# Refining a helical minibinder against a Paenibacillus repeat protein

The target is a tetratricopeptide repeat group 5 domain-containing protein from an unclassified Paenibacillus, and the sequence used here may be a single domain of it.

Target sequence: MPHDWDKRVALLWGSADALSREELVARMERLASELPEDSPEAAFERAASLEHAGQSDLAVPLYRRALSGGLKGERRRLAVIQLASLLRGIGALPEAIALLSTEQRRGSDHLDDAVQAFLALCLADAGEERQAASIALAALAGHLPRYRHKIESSAKDLLKG

The site is a mostly helical surface near the target's N-terminus. It includes nonpolar side chains (Leu11, Leu12, Ala18, Leu19, Leu31), the small polar Ser15, and charged residues such as Asp4, Lys7, Arg8 and Arg27. A 63-residue minibinder meets it mainly through its third helix and the start of its fourth.

Starting binder: MRRRRFRRALEIVLEHGLENASDFVDYLVRQGVDREEARELWLDFVDFAIDNWEEAERLVRER

Backbone model:
Amino acid sequence: MPHDWDKRVALLWGSADALSREELVARMERLASELPEDSPEAAFERAASLEHAGQSDLAVPLYRRALSGGLKGERRRLAVIQLASLLRGIGALPEAIALLSTEQRRGSDHLDDAVQAFLALCLADAGEERQAASIALAALAGHLPRYRHKIESSAKDLLKG
Amino acid sequence: MRRRRFRRALEIVLEHGLENASDFVDYLVRQGVDREEARELWLDFVDFAIDNWEEAERLVRER
């Protein structure tokens, strides 16, 4: 991987709102082509640019390729969230739930709330509303200056019924 | 010449805290620059940095 590839990609994303969808995809394709054909990072960035451009049907297989290719770090977490969101949109709920459940167990970062939010949404769509509410309330409780422990406890109690 | 234009845009970005394309374009439009021209200036700035990353990084550090 070129030394500054990640930073150059980030700079391009910082300009996305000043670019047409076609301009962004074309520029991201040029950056992605600097990496080997089987690069999971290249597949991820192609997928993300296509999703940004509204071409979600083209993005799905690229996200799958990136994840199966051993994508790591924050990109992997984003790929799981974004793929699960797209899968939810087409009703592929079991796969979306499996991806998000696995990711929920992996650790703590600034994307934890997003993982839990999308998991709750997928569970609600699948008819598991008490589990969805439990997850969403537990995530919300972490942001409260008061009532955190009471709400966390109540969220767990939803699962008992 | 792309370096000189990059350096001038960088000065504007740093002096006015313009950390994204929208803020840069809006600032220049308020200074009387055509919006499409302002967008093209931002794109040139970004393209130079993407194409010449080490040089761009050095110029940022030297400020």

Every structure and outcome here comes from computation, so the verdicts reflect predicted interfaces and not measured affinities. Each trial mutates the parent, meaning the best design so far, and is compared with it.

## Helix 3 and the target's leucines

Trial 1 makes L43H in helix 3, where the binder's Leu43 rests against the target's loop residue Leu19. Predicted binding is far weaker, and the mutation is dropped. The variant has no reliable bound arrangement. A flat, polar imidazole is probably a poor substitute for an aliphatic side chain against leucine.

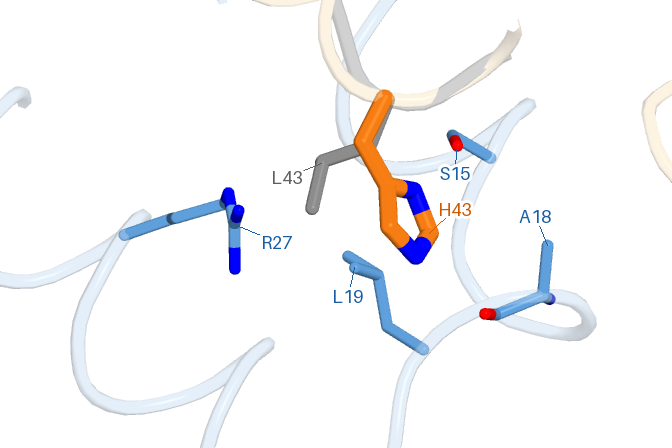
L43H near the target's Ser15, Ala18, Leu19 and Arg27, with the old side chain in gray, the new one in orange and target residues in blue. Only one of the repeated predictions is pictured each time, with dashes for its possible hydrogen bonds; some don't hold up in repeat predictions, and the text doesn't count them.

Trial 2 combines I50M+E54L+E57M. The binder's Ile50 lies against the target's Leu12 and Leu31, and its backbone hydrogen-bonds to Arg8. In helix 4, Glu54 and Glu57 only graze the target's Asp4 and Lys7, respectively. The set is computed to be highly unfavorable and is discarded. With no dependable complex to inspect, the cause is open: methionine may fit poorly at 50, or losing the acids may hurt beside a charged surface.

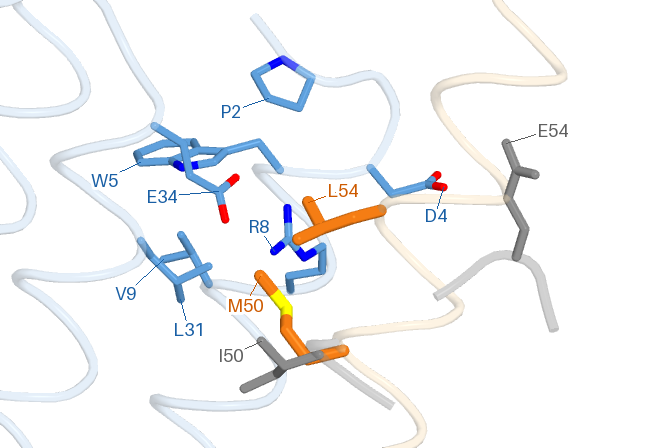
I50M and E54L, overlaid on the parent's pose, with target residues including Asp4, Trp5, Arg8 and Leu31.

Trial 3 tests V46Q, replacing a helix 3 valine that contacts the target's Leu11. Predicted binding is reduced, so the parent stays. Gln46 only brushes Leu11 and Ser15, although the binder's Ser22 gains a hydrogen bond to the target's Asp17. The likely cost is the exchange of a nonpolar contact for an amide with no good partner.

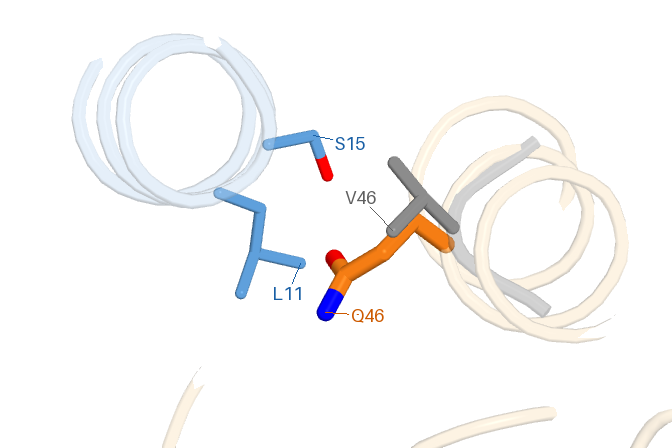
V46Q beside the target's Leu11 and Ser15.

Trial 4 introduces A21P+L43A+D47Y. The binder's Ala21, in helix 2, lightly touches the target's Asp17 and Ala18, Leu43 meets Leu19, and Asp47 forms a salt bridge with Arg27. Predicted binding falls sharply, and none of these is kept. The model cannot place the binder with confidence. Proline can distort a helix, alanine offers less nonpolar surface and tyrosine removes a charge, but their effects cannot be separated here.

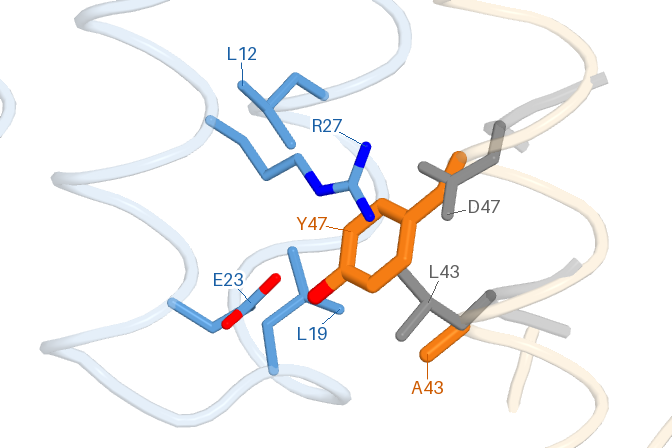
D47Y and L43A with the target's Leu12, Leu19, Glu23 and Arg27.

In trial 5, L43Q replaces the binder leucine that faces the target's Leu19. The result is much weaker predicted binding, and Leu43 remains. Again no trustworthy pose emerges. Histidine and glutamine differ in shape but share polarity, which suggests that this position needs a nonpolar side chain.

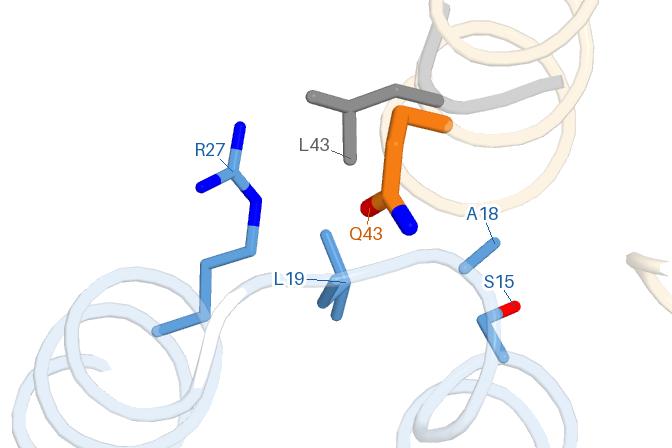
L43Q, overlaid on the parent's pose, near the target's Ser15, Ala18, Leu19 and Arg27.

Trial 6 makes V46M, changing the binder valine that sits against the target's Leu11. Predicted binding is stronger, and this variant becomes the parent. Met46 keeps Leu11 and also reaches Leu12, Ser15 and Arg27. In helix 2, the binder's Ala21 settles against the target's Ser15, and Ser22 hydrogen-bonds to Asp17. That bond also appears with Gln46, so it is unlikely to explain the gain alone. More plausibly, a long, flexible, nonpolar chain fills space that valine cannot reach and glutamine suits poorly.

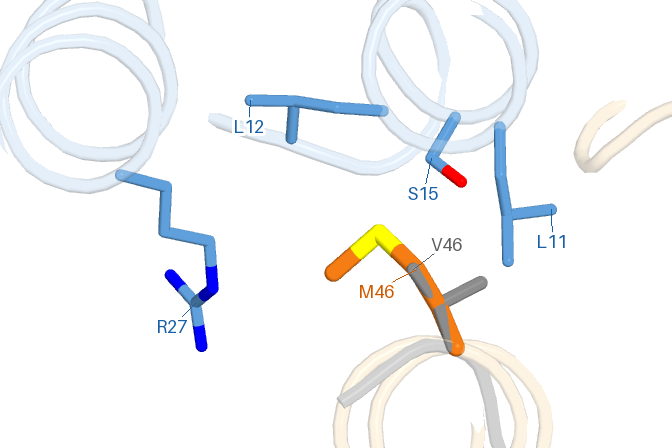
V46M among the target's Leu11, Leu12, Ser15 and Arg27.

## The charged ends of the interface

Trial 7 is E57Q. In the current parent, the binder's Glu57 forms a salt bridge with the target's Lys7. The mutation is computed to be unfavorable and is not carried forward. Gln57 makes no lasting contact with the target, though the binder's Ile50 picks up Leu11 and its Trp53 gains a hydrogen bond to Asp4. Since glutamine is about the size of glutamate, the missing charge is the likely cause.

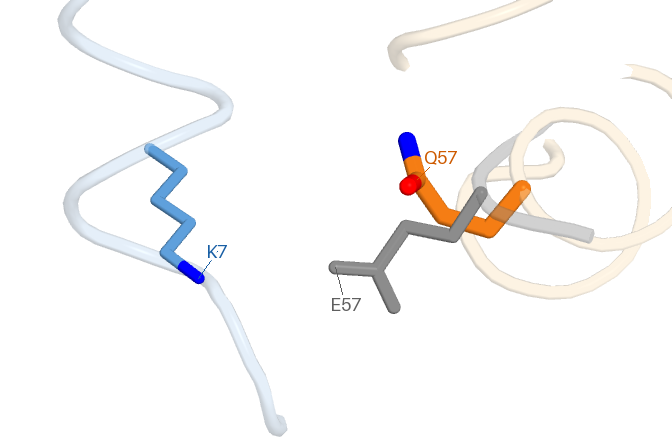
E57Q next to the target's Lys7.

Trial 8 moves to the opposite end with R39K. The binder's Arg39, in helix 3, leans on the target's Ala18, hydrogen-bonds to its backbone and forms a salt bridge with Glu23. Predicted binding is improved, and Lys39 joins Met46 in the parent. The lysine merely skims Asp17 and Ala18, while the binder's Asn20 gains contact with the target's Gly14, and Trp42 with Leu11. The contacts at position 39 do not explain the gain. Perhaps releasing the arginine's bonds lets the neighboring residues sit better.

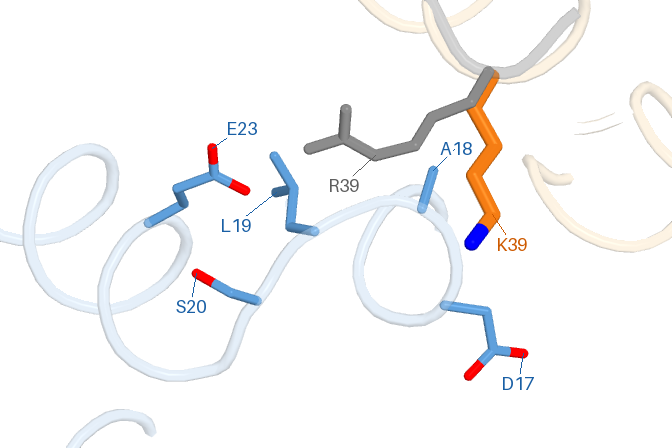
R39K with the target's Asp17, Ala18, Leu19, Ser20 and Glu23.

## Around the target's Leu11 and Ser15

Trial 9 combines N20F+M46R+A49F. The binder's loop residue Asn20 touches the target's Gly14, Met46 spans Leu11, Leu12, Ser15 and Arg27, and Ala49 just reaches Leu11. Predicted binding is greatly reduced, and the parent is retained. No credible binding mode is found. Arginine at 46 would put a positive charge among leucines and near Arg27, and either phenylalanine could crowd the interface, but no single cause is established.

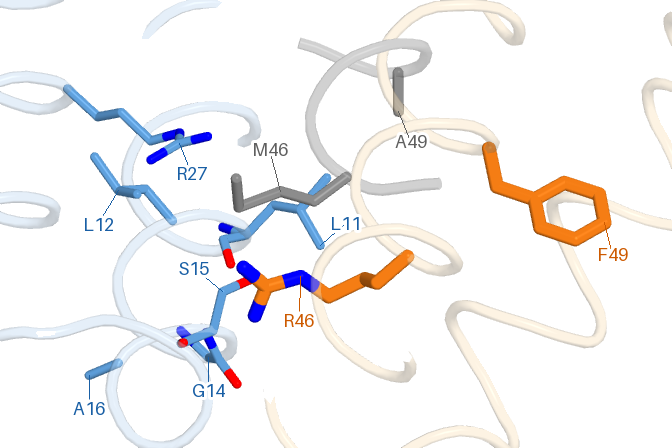
M46R and A49F, overlaid on the parent's pose, with target residues including Leu11, Leu12, Ser15 and Arg27.

Trial 10 makes V13I in the binder's helix 1, where Val13 has no persistent target contact. Predicted binding is essentially unchanged, so valine stays. Ile13 does not engage the target either, and the extra methylene group appears to matter little.

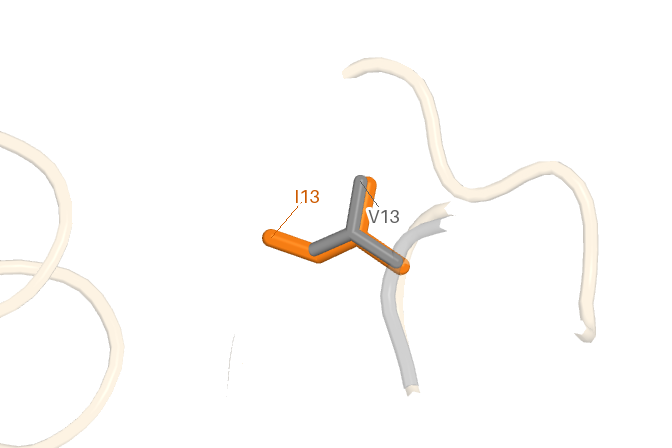
V13I, with no target residue close enough to be drawn.

Trial 11 tests W42F. The binder's Trp42, in helix 3, covers the target's Leu11 and Ser15 and hydrogen-bonds to Ser15. The swap is computed to be strongly unfavorable and is set aside. The variant yields no convincing complex. Phenylalanine is aromatic but smaller and has no side-chain hydrogen-bond donor, so either difference could be responsible.

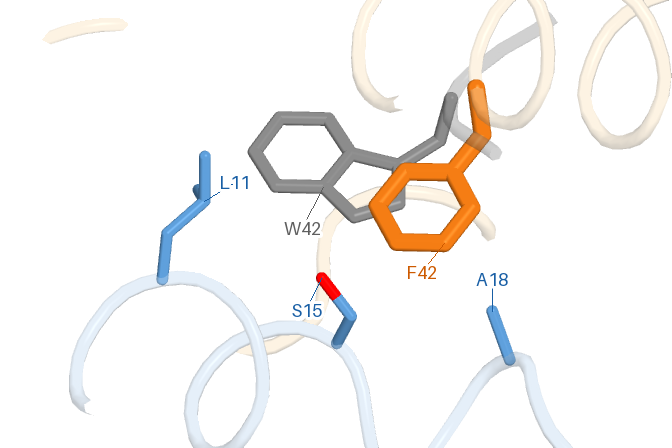
W42F, overlaid on the parent's pose, beside the target's Leu11, Ser15 and Ala18.

Trial 12 tries W42Y, putting a phenol in place of the indole that meets the target's Leu11 and Ser15. Predicted binding is far weaker, leaving the parent as it is. Tyr42 still hydrogen-bonds to Ser15 and lies against Ser15 and Ala18, and the binder's Ala21 also gains Ala18. However, the contact between position 42 and Leu11 is gone. The hydrogen bond alone seems insufficient without the reach of the larger ring system.

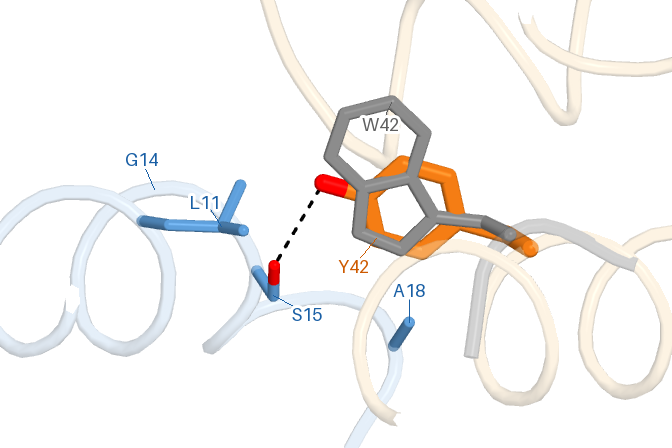
W42Y with the target's Leu11, Gly14, Ser15 and Ala18.

In trial 13, W42Q replaces the same tryptophan over Leu11 and Ser15 with a flexible amide. Predicted binding drops steeply, and Trp42 is kept. Gln42 makes only a glancing contact with the target's Ala18. The binder's Val13, Ile50 and Trp53 now touch Leu11, but Asn20 loses Gly14, and Ala21 loses both its contact with Ser15 and its backbone hydrogen bond to Gly14. Together, these substitutions suggest that the indole supplies broad packing and a hydrogen bond at once, and may help seat the start of helix 2.

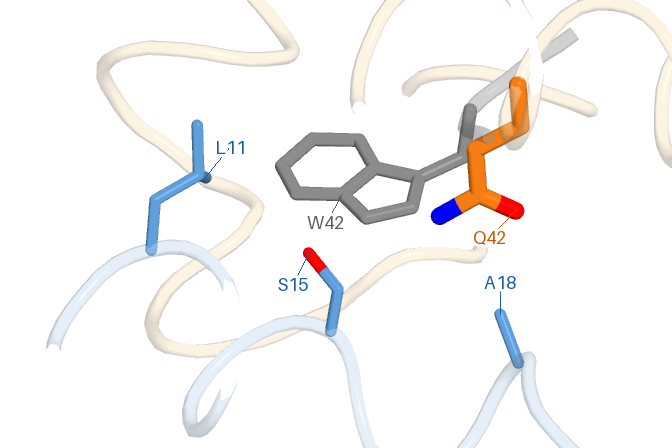
W42Q near the target's Leu11, Ser15 and Ala18.

## Helix 3 and its neighbors

Trial 14 shortens a side chain with I50V. In this parent, the binder's Ile50 contacts the target's Leu12 and hydrogen-bonds through its backbone to Arg8. Predicted binding is weaker, and isoleucine remains. Val50 keeps the backbone bond but meets Leu11 and Leu31 instead of Leu12, and the binder's Met46 loses the target's Arg27. The smaller side chain probably fills this leucine patch less well and shifts the nearby packing.

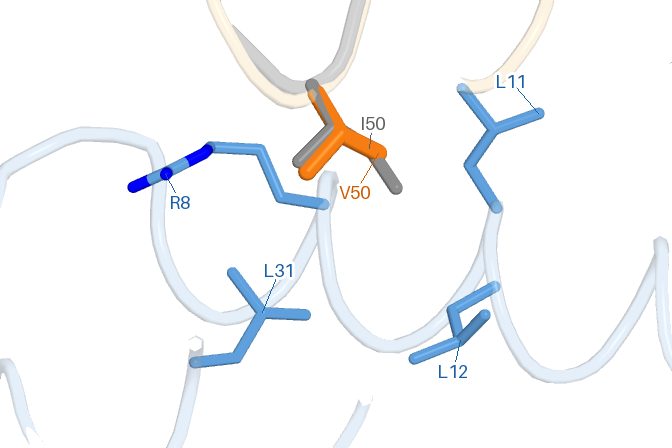
I50V among the target's Arg8, Leu11, Leu12 and Leu31.

Trial 15 brings together A21I+K39R+I50L. The binder's Ala21 shares a backbone hydrogen bond with the target's Gly14 and sits against Ser15. Lys39 lightly touches Asp17 and Ala18, while Ile50 engages Arg8 and Leu12. The combination is computed to be very unfavorable and is dropped. Its placement on the target is too uncertain to interpret. Restoring Arg39 undoes an earlier predicted gain, but earlier parents dock with that arginine, so crowding at 21 or altered branching at 50 may well contribute.

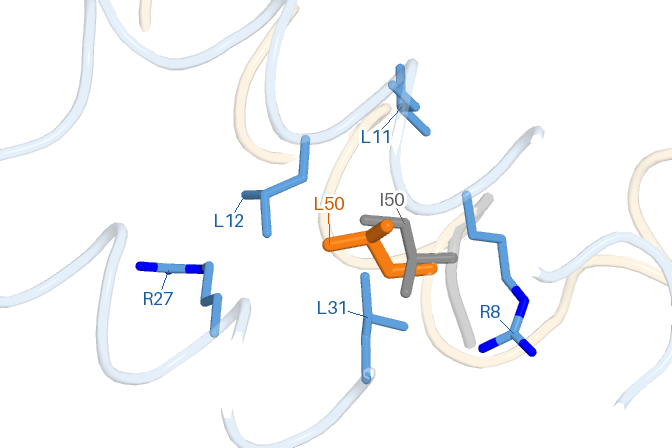
I50L with the target's Arg8, Leu11, Leu12, Arg27 and Leu31.

Trial 16 makes R4E+S22K+L43V. The binder's Arg4, in helix 1, has no stable target contact, Ser22 rests against the target's Asp17, and Leu43 against Ala18 and Leu19. Predicted binding is improved, and all three mutations are carried forward. Glu4 stays clear of the target, Lys22 lies against Asp17, and Val43 keeps Ala18 and Leu19, while the binder's Met46 now reaches Leu19 too. Valine may preserve the nonpolar contact while making room for the methionine. Lysine may complement the charge of Asp17, though no salt bridge is seen. No mutation can be credited individually.

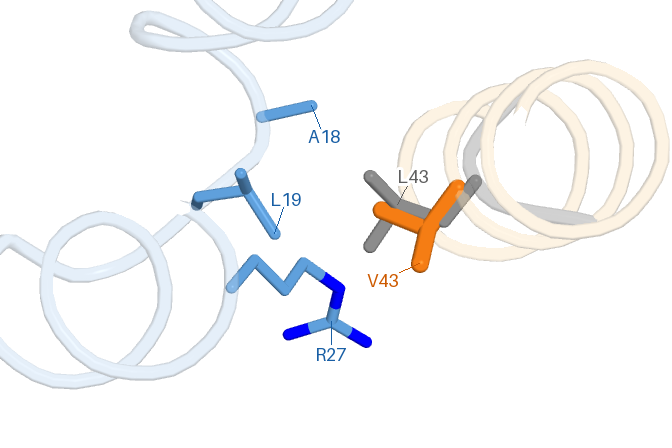
L43V beside the target's Ala18, Leu19 and Arg27.

## The assembled interface

The best design overall is the trial 16 variant, which carries R4E+S22K+R39K+L43V+V46M relative to the start. Its predicted binding is far stronger than that of the starting binder, and its interface is modelled with confidence.

Final binder: MRRERFRRALEIVLEHGLENAKDFVDYLVRQGVDREEAKELWVDFMDFAIDNWEEAERLVRER

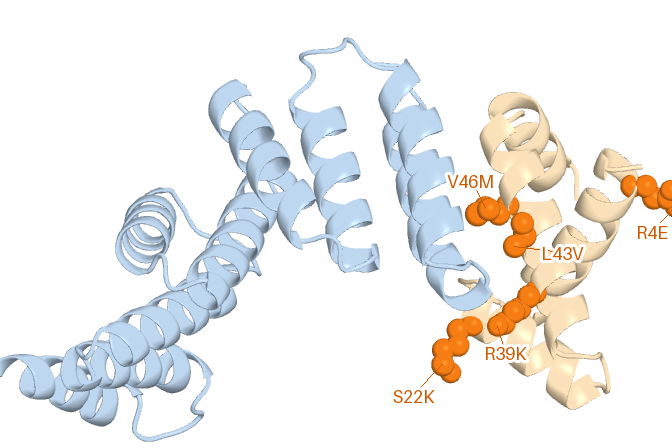
The whole final complex, with the target in pale blue, the binder in pale orange and side chains that differ from the start as orange spheres.

The predictions favor a largely nonpolar face on the binder's helix 3. They call for tryptophan at 42, over the target's Leu11 and Ser15, and a long nonpolar residue such as methionine at 46, reaching across Leu11, Leu12 and Leu19. Position 43 suits leucine or, in the combination tested, valine against Ala18 and Leu19. At 50, isoleucine is preferred to valine beside Leu12 and Leu31.

Around this core, the predictions favor a negative charge at binder position 57 facing the target's Lys7, and lysine over arginine at 39. The final model also pairs the binder's Asp47 with the target's Arg27, lays Trp53 against Asp4, Lys7 and Arg8, and brings Asn20, Ala21 and Lys22 up to Gly14, Ser15 and Asp17, although none of these binder residues is tested alone.

The changes computed to be unfavorable, and so best avoided, are polar side chains at 43 or 46, smaller replacements for Trp42 or Ile50, and loss of the charge at 57. Bulky residues at 20, 21 and 49 also warrant caution, though that evidence comes only from combined mutations.